# Shaping a nanobody against ribosomal protein uS9

The target is uS9, a protein of the small ribosomal subunit. The site considered here combines helical surface with neighboring loops and presents a mixture of charged, polar and hydrophobic side chains. The binder is a nanobody (VHH) of 124 residues.

Target sequence: MTQQQYYYGTGRRKTAIARVRVYNTPGGSTVNGRPIDEVFTVGAWLRQAISPLQVTDLADKVTVVAKTHGGGTAGQAGAFAHGLARALVVMDENYRKPLRAAGLMTRDPRMKESKKYGLKRARKAPQYTKR

Starting nanobody sequence: QVQLVESVGGLVQPGDSLRLSCAASGPTSSSYDFAWFRQVPGKEREFVSHITRFGIPFYADSVEGRFTISRDSAKRTVYLQMNTLAPEDTAAYYCAAQKRPFFLYGREEEYDSWGQGTLVTVSS

Predicted starting complex, target first:
Amino acid sequence: MTQQQYYYGTGRRKTAIARVRVYNTPGGSTVNGRPIDEVFTVGAWLRQAISPLQVTDLADKVTVVAKTHGGGTAGQAGAFAHGLARALVVMDENYRKPLRAAGLMTRDPRMKESKKYGLKRARKAPQYTKR
Amino acid sequence: QVQLVESVGGLVQPGDSLRLSCAASGPTSSSYDFAWFRQVPGKEREFVSHITRFGIPFYADSVEGRFTISRDSAKRTVYLQMNTLAPEDTAAYYCAAQKRPFFLYGREEEYDSWGQGTLVTVSS
Repeated sequence: MTQQQYYYGTGRRKTAIARVRVYNTPGGSTVNGRPIDEVFTVGAWLRQAISPLQVTDLADKVTVVAKTHGGGTAGQAGAFAHGLARALVVMDENYRKPLRAAGLMTRDPRMKESKKYGLKRARKAPQYTKR
Repeated sequence: QVQLVESVGGLVQPGDSLRLSCAASGPTSSSYDFAWFRQVPGKEREFVSHITRFGIPFYADSVEGRFTISRDSAKRTVYLQMNTLAPEDTAAYYCAAQKRPFFLYGREEEYDSWGQGTLVTVSS
């Protein structure tokens, strides 16, 4: 008998903390037992919270269960997104690059694109003319 | 299932505004999310806007700041207010609906019901 495994990530935004579990089976996202669109009722918060699933194209392929505390709802949305992104990378390392490019992998002083070469100056770092 | 009927579109000048409406009939229409898509002949349908059952709006980058989606539960109607229209906004506009269980938006395969479409033309 195979136990359903989950991939785990913690996220932070200011004083808000999110503990996020990702199951590799279709389902919805819940926060503290409620649907995510019932918890994050401001468009900016909900967009931020779901962005890791949109960036990875996983919204219809995973179930997300999270518990948040601390901070305000806006901070909790950021913490949720951060924890979710980290859990998705645990699930599949190939998600790290797109999640980092979207700024979802860090709440440290480093921004989504650190001052490493390639994308730090006014030069045209994003040369995606395909698509 | 919910049935969707868009209002008559129109021919307008660049810079004008136009408001589209979409009447939603059927049981439990208040539990649906709604969206607008548009299609230029020869191209795939393009996502324009989505509004959740709780009234939370989302927009494509190309229309954000110019278009506003809203809904009126009492009238069972979804609206798209289109401001600062440009010739690039010329398209057939479609109202779409989806019923959860999970939160997705932006791709046409995620919507279960569609209107017949209405033409909006922004002239030269």

Residues are numbered sequentially along each chain, not by an antibody scheme. All structures and binding outcomes described here are predictions from a computational model, and none comes from an experiment.

## The CDR2 and CDR3 loops

The first variant, I56Y+Y105R, is less likely to bind than the starting design, by the model. It puts an aromatic ring into CDR2 and trades one in CDR3 for a positive charge. The model cannot place either nanobody reliably on the target, so contacts offer no explanation.

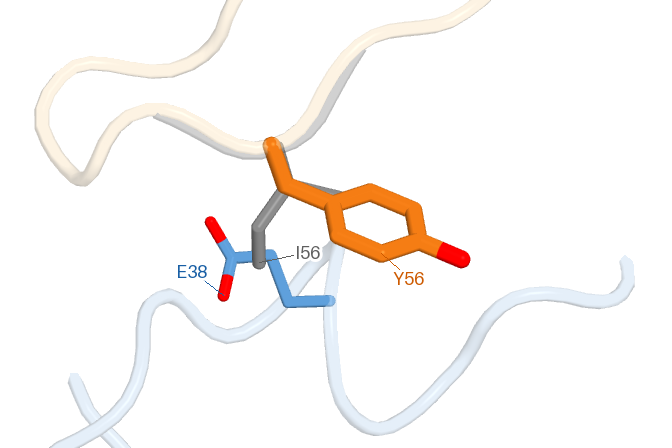
I56Y near target Glu38, with the old binder laid onto the new pose; in close-ups the old side chain is gray, the new one orange and target residues blue. Throughout, dashed lines are the polar contacts of just the one model drawn; the text counts only contacts that most of the models share.

G106E, in CDR3, is predicted to be deleterious. Glutamate adds a charge and restricts a backbone that glycine leaves flexible, but without a dependable complex it is unclear whether either effect matters.

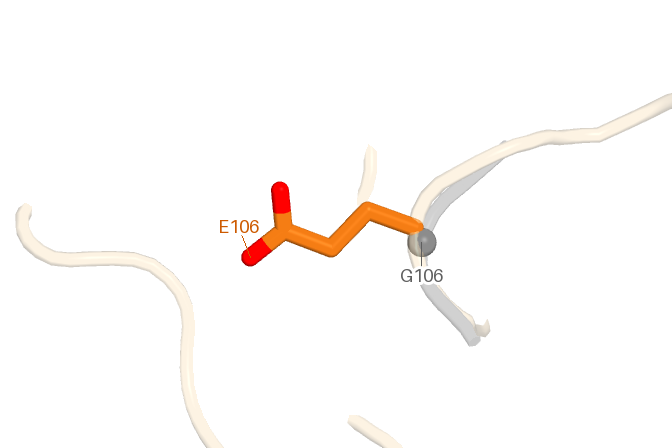
G106E, with the old binder laid onto the new pose and no target residue close enough to draw.

The CDR3 mutation R100G is computed to be unfavorable. It removes a long, positive side chain, and the nanobody's placement remains uncertain.

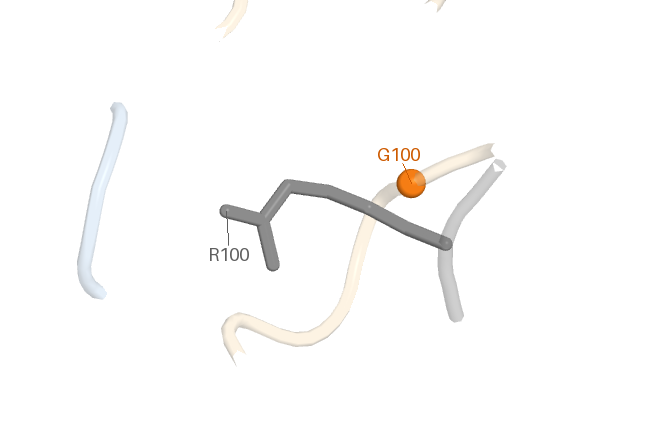
R100G, with the old binder overlaid on the new pose and no target residue near enough to show.

With F58L, in CDR2, the model finds binding less likely. A smaller aliphatic side chain replaces the ring, again with no trustworthy contacts to interpret. The starting sequence remains the best design so far.

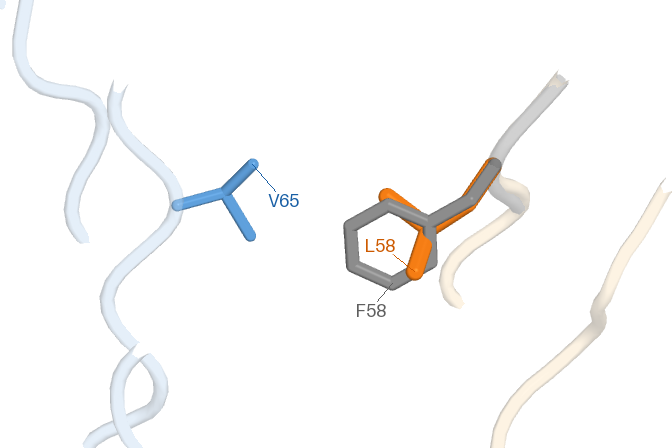
F58L near target Val65, with the old binder overlaid on the new pose.

F54R+F103I is predicted to be beneficial and becomes the best design so far. The nanobody now takes a defined position. In CDR2, its Arg54 lies against target Pro35, Asp37 and Glu38 and forms a salt bridge with Asp37. In CDR3, its Ile103 meets target Asp37, Leu46 and Ile50. A positive charge suits the acidic patch, and isoleucine suits the hydrophobic helix face, but this variant cannot divide the credit between them.

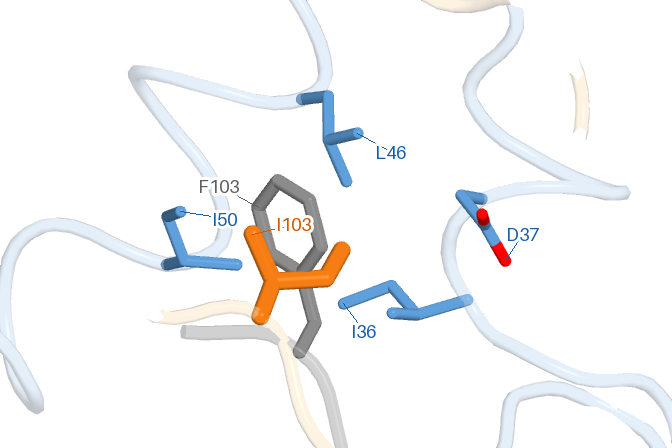
F103I with target Ile36, Asp37, Leu46 and Ile50.

## CDR2 and the surface around target Asp37

R54W is computed to be unfavorable relative to this new design. Tryptophan cannot reproduce the salt bridge from binder Arg54 to target Asp37, and the complex is no longer well defined. This suggests that the charge pairing helps to locate the nanobody.

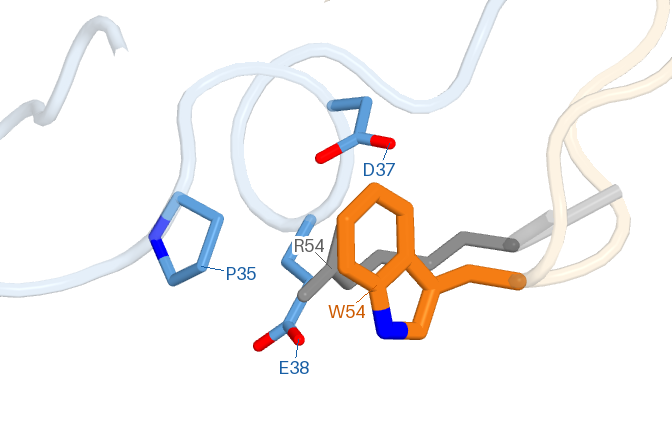
R54W with target Pro35, Asp37 and Glu38.

F58L, now made on top of F54R+F103I, is predicted to be strongly beneficial and is carried forward. Binder Phe58 touches target Leu46, Arg47 and Ile50. Leu58 keeps Leu46 and Arg47 but gives up Ile50, while binder Ile56 gains contact with target Asp37. The smaller side chain may let CDR2 settle more comfortably. The same mutation is unfavorable in the starting design, so its value depends on the surrounding sequence.

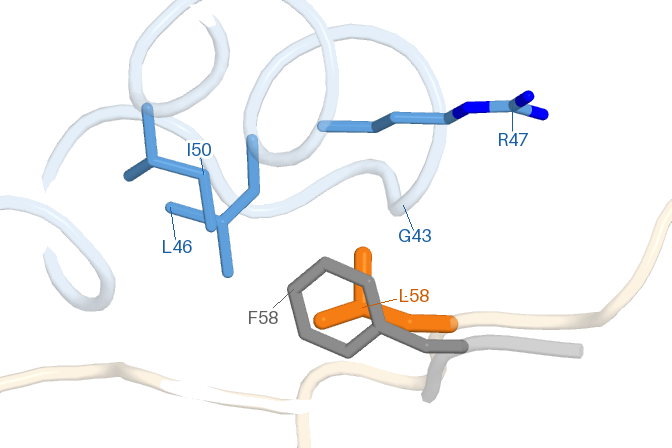
F58L with target Gly43, Leu46, Arg47 and Ile50.

R54Y leaves the nanobody far less likely to bind, by the model. Tyrosine still rests against target Pro35, Asp37 and Glu38, but the salt bridges that arginine now makes with Asp37 and Glu38 disappear. Because the neighbors stay the same, the missing charge is the likely cause.

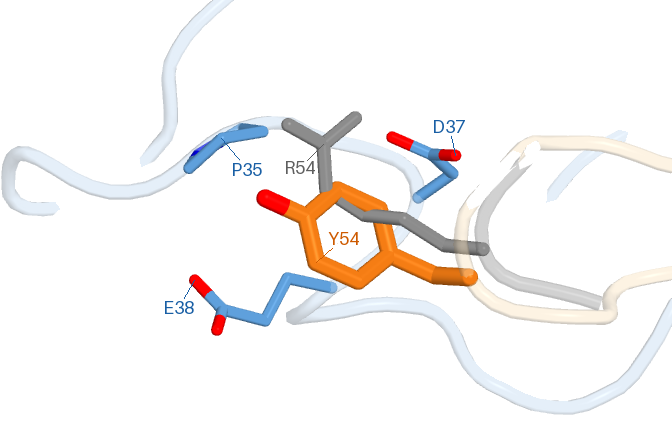
R54Y with target Pro35, Asp37 and Glu38.

At the adjacent position, R53N is computed to be highly unfavorable. Binder Arg53 has no persistent target contact, and Asn53 only grazes target Asp37. Binder Tyr59 gains a backbone hydrogen bond to target Arg47, while binder Leu58 loses target Leu46. These changes do not readily explain so large an effect. Arginine may support the loop's shape or attract the acidic patch from a distance.

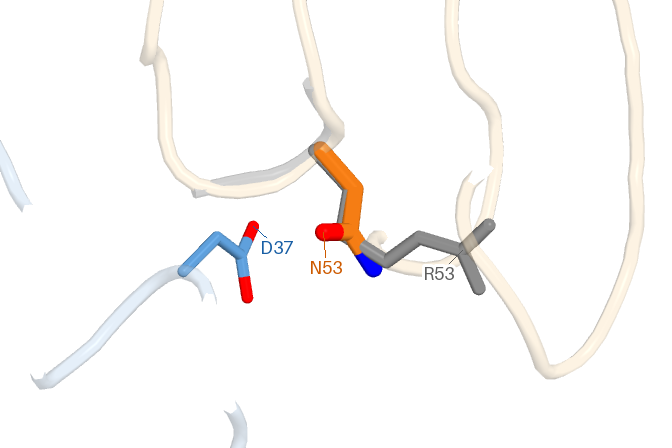
R53N with target Asp37.

## CDR3 and the target surface it faces

P101T+F102L is predicted to be strongly deleterious. Binder Pro101 lightly brushes target Gly28, whereas Thr101 hydrogen bonds to the backbone of Gly27. Binder Phe102 lies against target Gly27 and Asp60, whereas Leu102 meets Leu53 and Ala59. Binder Ile56 also loses target Asp37. Removing the rigid proline and the aromatic ring may rearrange the loop at a cost that a new hydrogen bond does not repay, though neither mutation can be blamed alone.

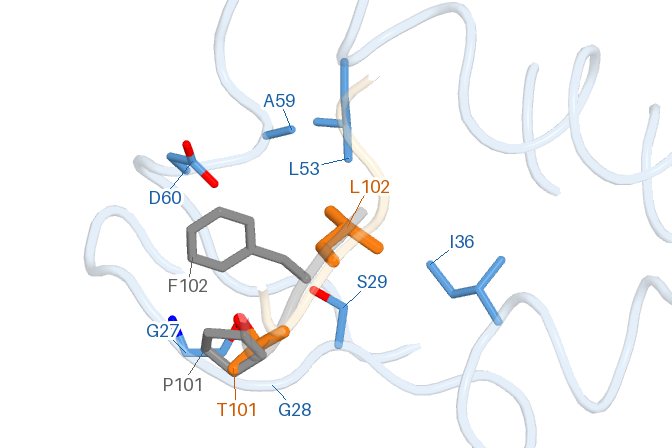
P101T+F102L with target Gly27, Gly28, Ser29, Ile36, Leu53, Ala59 and Asp60.

The model rates I103F+E110I as much less likely to bind. At binder position 103, the ring keeps target Leu46 but exchanges Asp37 for Ile50, and binder Ile56 loses Asp37 too. Binder position 110 makes no lasting contact in either form. The visible changes center on Phe103, but an indirect cost of removing the glutamate cannot be excluded.

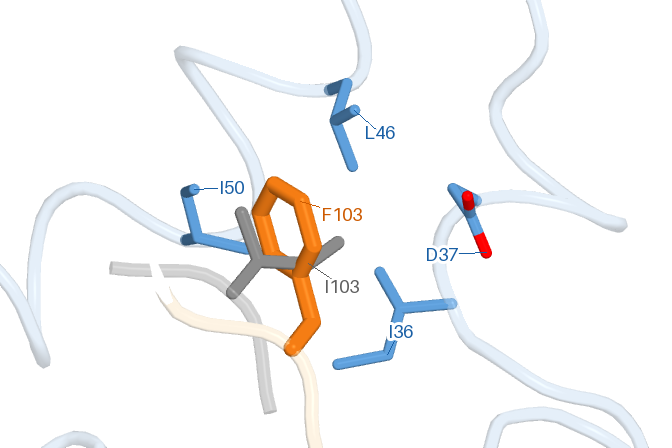
I103F with target Ile36, Asp37, Leu46 and Ile50.

For Y105S+R107Q, the computed effect is highly unfavorable. Binder Tyr105 sits against target Ile50 and Gln54, with a backbone hydrogen bond to Gln54, and binder Arg107 forms a salt bridge with target Asp57. With both ring and charge removed, the model no longer settles on a complex. Either loss, or both, could be responsible.

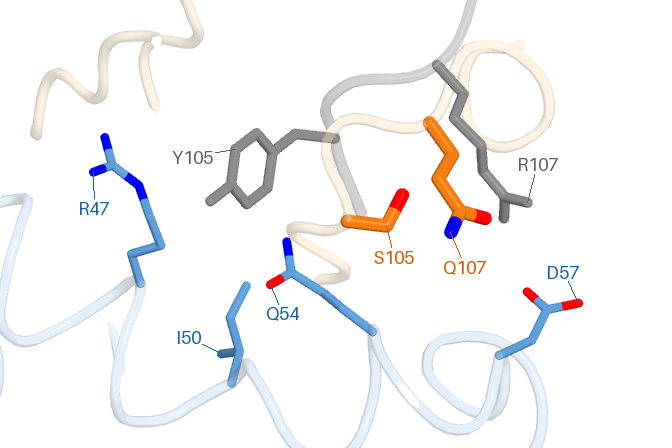
Y105S+R107Q with target Arg47, Ile50, Gln54 and Asp57.

L104N is computed to be favorable and joins the best design so far. Binder Leu104 only skims target Ala59, whereas Asn104 rests against it and hydrogen bonds to target Gln54. Binder Pro101 also gains a backbone-to-backbone hydrogen bond with target Gly28. Binder Leu58 and Ile103 both lose target Leu46, but the new polar contacts appear to outweigh that loss.

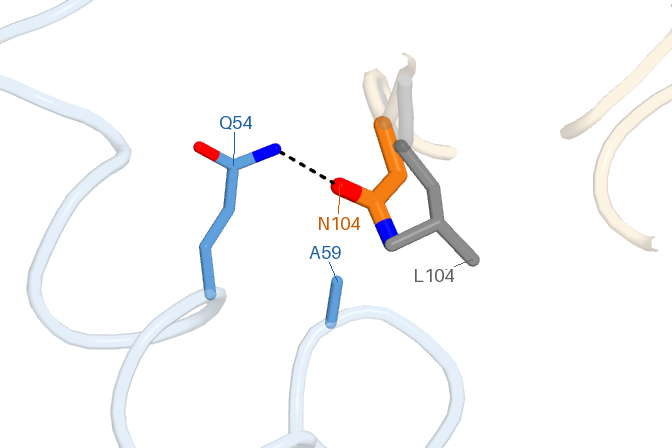
L104N with target Gln54 and Ala59.

## Both loops along the target helices

The reversion L58F is predicted to be strongly deleterious. Binder Leu58 now contacts target Gly43 and Arg47. Phenylalanine reaches Leu46, Arg47 and Ile50, while binder Thr52 loses its close fit against target Asp37. As in the earlier comparison, the ring covers more of the helix but comes with less CDR2 contact at Asp37, suggesting that its bulk displaces the loop.

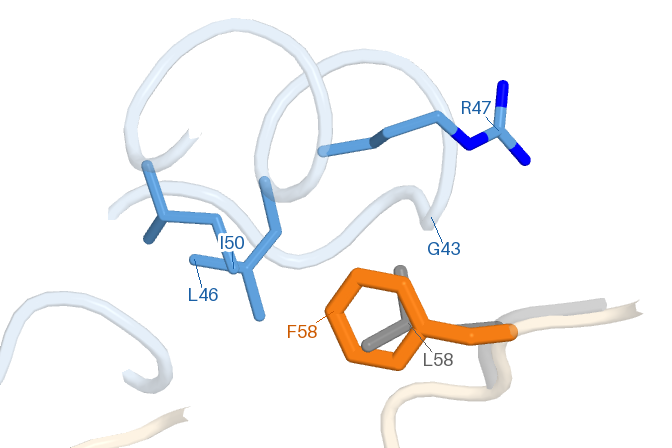
L58F with target Gly43, Leu46, Arg47 and Ile50.

I103F, this time alone, makes binding far less likely, by the model. Binder Ile103 contacts target Asp37, whereas Phe103 lies among target Ser29, Ile36, Ile50, Leu53 and Ala59 and makes a backbone hydrogen bond to Gln54. Binder Phe102 picks up target Leu46 and Ile50. However, binder Thr52 loses both its hydrogen bond and its packing with target Asp37, and binder Pro101 loses its bond to target Gly28. The ring seems to find room by disturbing both loops, so a well-surrounded side chain need not mean a better interface.

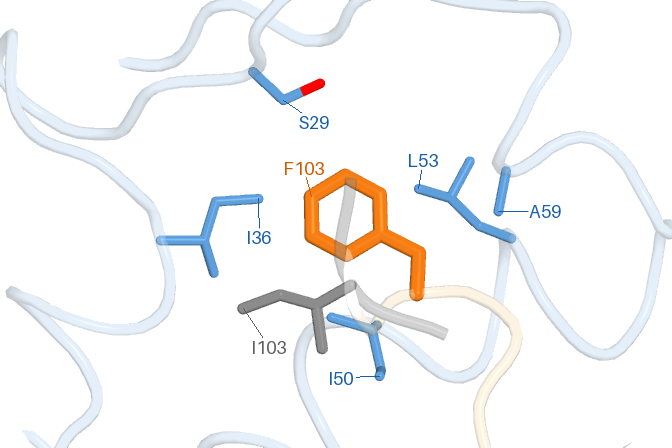
I103F with target Ser29, Ile36, Ile50, Leu53 and Ala59, the old binder laid onto the new pose.

Y105V is computed to be highly unfavorable. With tyrosine, this binder position covers target Ile50 and Gln54; with valine, the nanobody has no reliable placement. Valine is hydrophobic but probably too short to span that surface, and its branching may disturb the backbone hydrogen bond to Gln54. Replacing Tyr105 is thus costly even when binder Arg107 is retained.

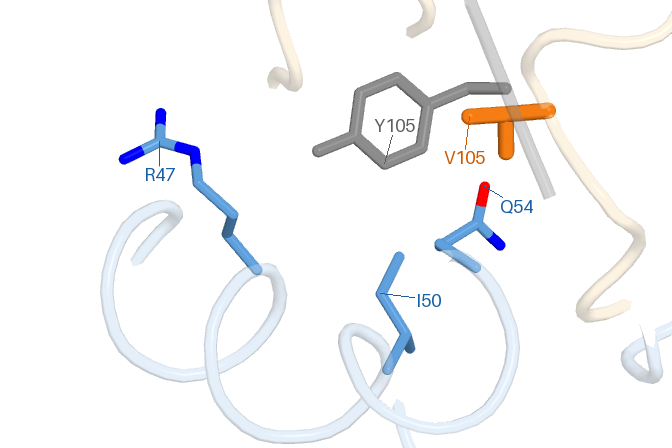
Y105V with target Arg47, Ile50 and Gln54.

The prediction for T52Y+N104L is strongly deleterious. The pair replaces binder Thr52, which hydrogen bonds to target Asp37, and binder Asn104, which hydrogen bonds to target Gln54, and the complex becomes uncertain. The earlier design with Leu104 has a defined complex and differs from this variant only at position 52. That comparison implicates tyrosine, which is probably too large for the space beside Asp37.

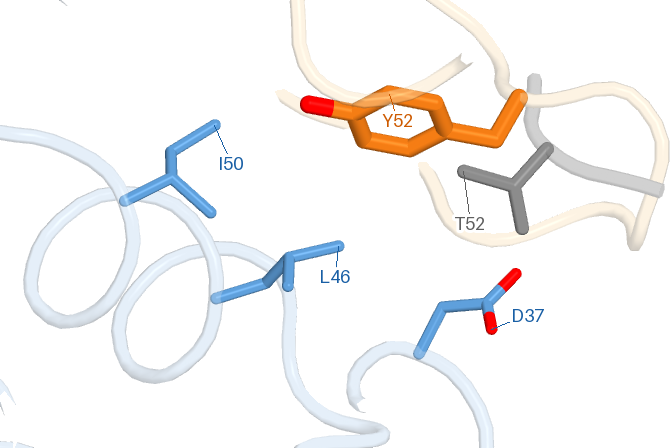
T52Y with target Asp37, Leu46 and Ile50.

N104S is predicted to be roughly neutral, and the best design so far keeps Asn104. Serine preserves the hydrogen bond to target Gln54 but loses target Ala59, while binder Ile103 regains target Leu46. Taken together, leucine, asparagine and serine suggest that hydrogen bonding matters more here than size.

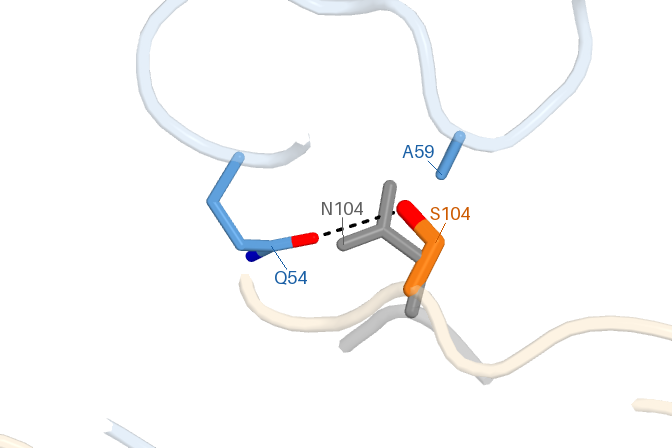
N104S with target Gln54 and Ala59.

## The interface as a whole

The best design overall carries F54R+F58L+F103I+L104N. By the model, it is far more likely to bind than the starting nanobody, and its interface is predicted with confidence.

Final nanobody sequence: QVQLVESVGGLVQPGDSLRLSCAASGPTSSSYDFAWFRQVPGKEREFVSHITRRGIPLYADSVEGRFTISRDSAKRTVYLQMNTLAPEDTAAYYCAAQKRPFINYGREEEYDSWGQGTLVTVSS

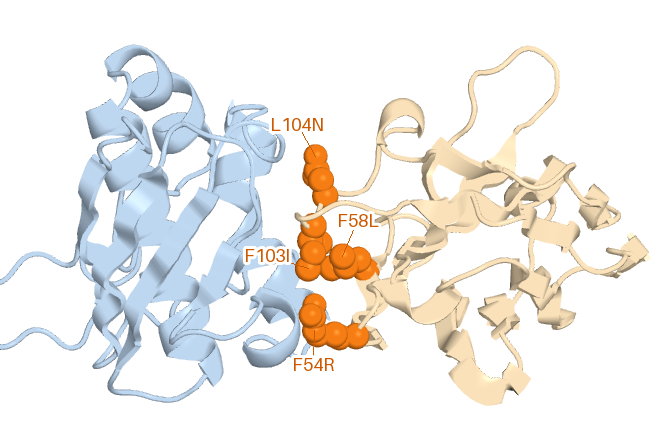
The whole final complex, with the target pale blue, the binder pale orange and the side chains that differ from the start as orange spheres.

In CDR2, the predictions favor a positive charge and a close fit around target Asp37. Binder Arg54 pairs with Asp37 and Glu38, and neither tryptophan nor tyrosine substitutes for it. The small Thr52 hydrogen bonds to Asp37, Ile56 lies against target Asp37, Thr41 and Leu46, and Leu58 fits beside target Gly43 and Arg47. The binder's framework Glu64 also forms a salt bridge with Arg47, although no variant tests it.

In CDR3, they favor isoleucine at 103, a small hydrogen-bonding side chain such as asparagine or serine at 104, and tyrosine at 105, with the latter two engaging target Gln54. Binder Pro101 bonds to target Gly28, binder Phe102 covers target Ala59 and Asp60, and binder Arg107 pairs with target Asp57. These three appear worth keeping, though each is changed only alongside another mutation.

Within this interface, the predictions argue against aromatic bulk at binder positions 52, 54, 58 and 103, against shrinking Tyr105, and against treating binder Arg53 as dispensable because it lacks a direct contact. They favor matched charges and hydrogen bonds, supported by hydrophobic side chains sized to leave those interactions in place.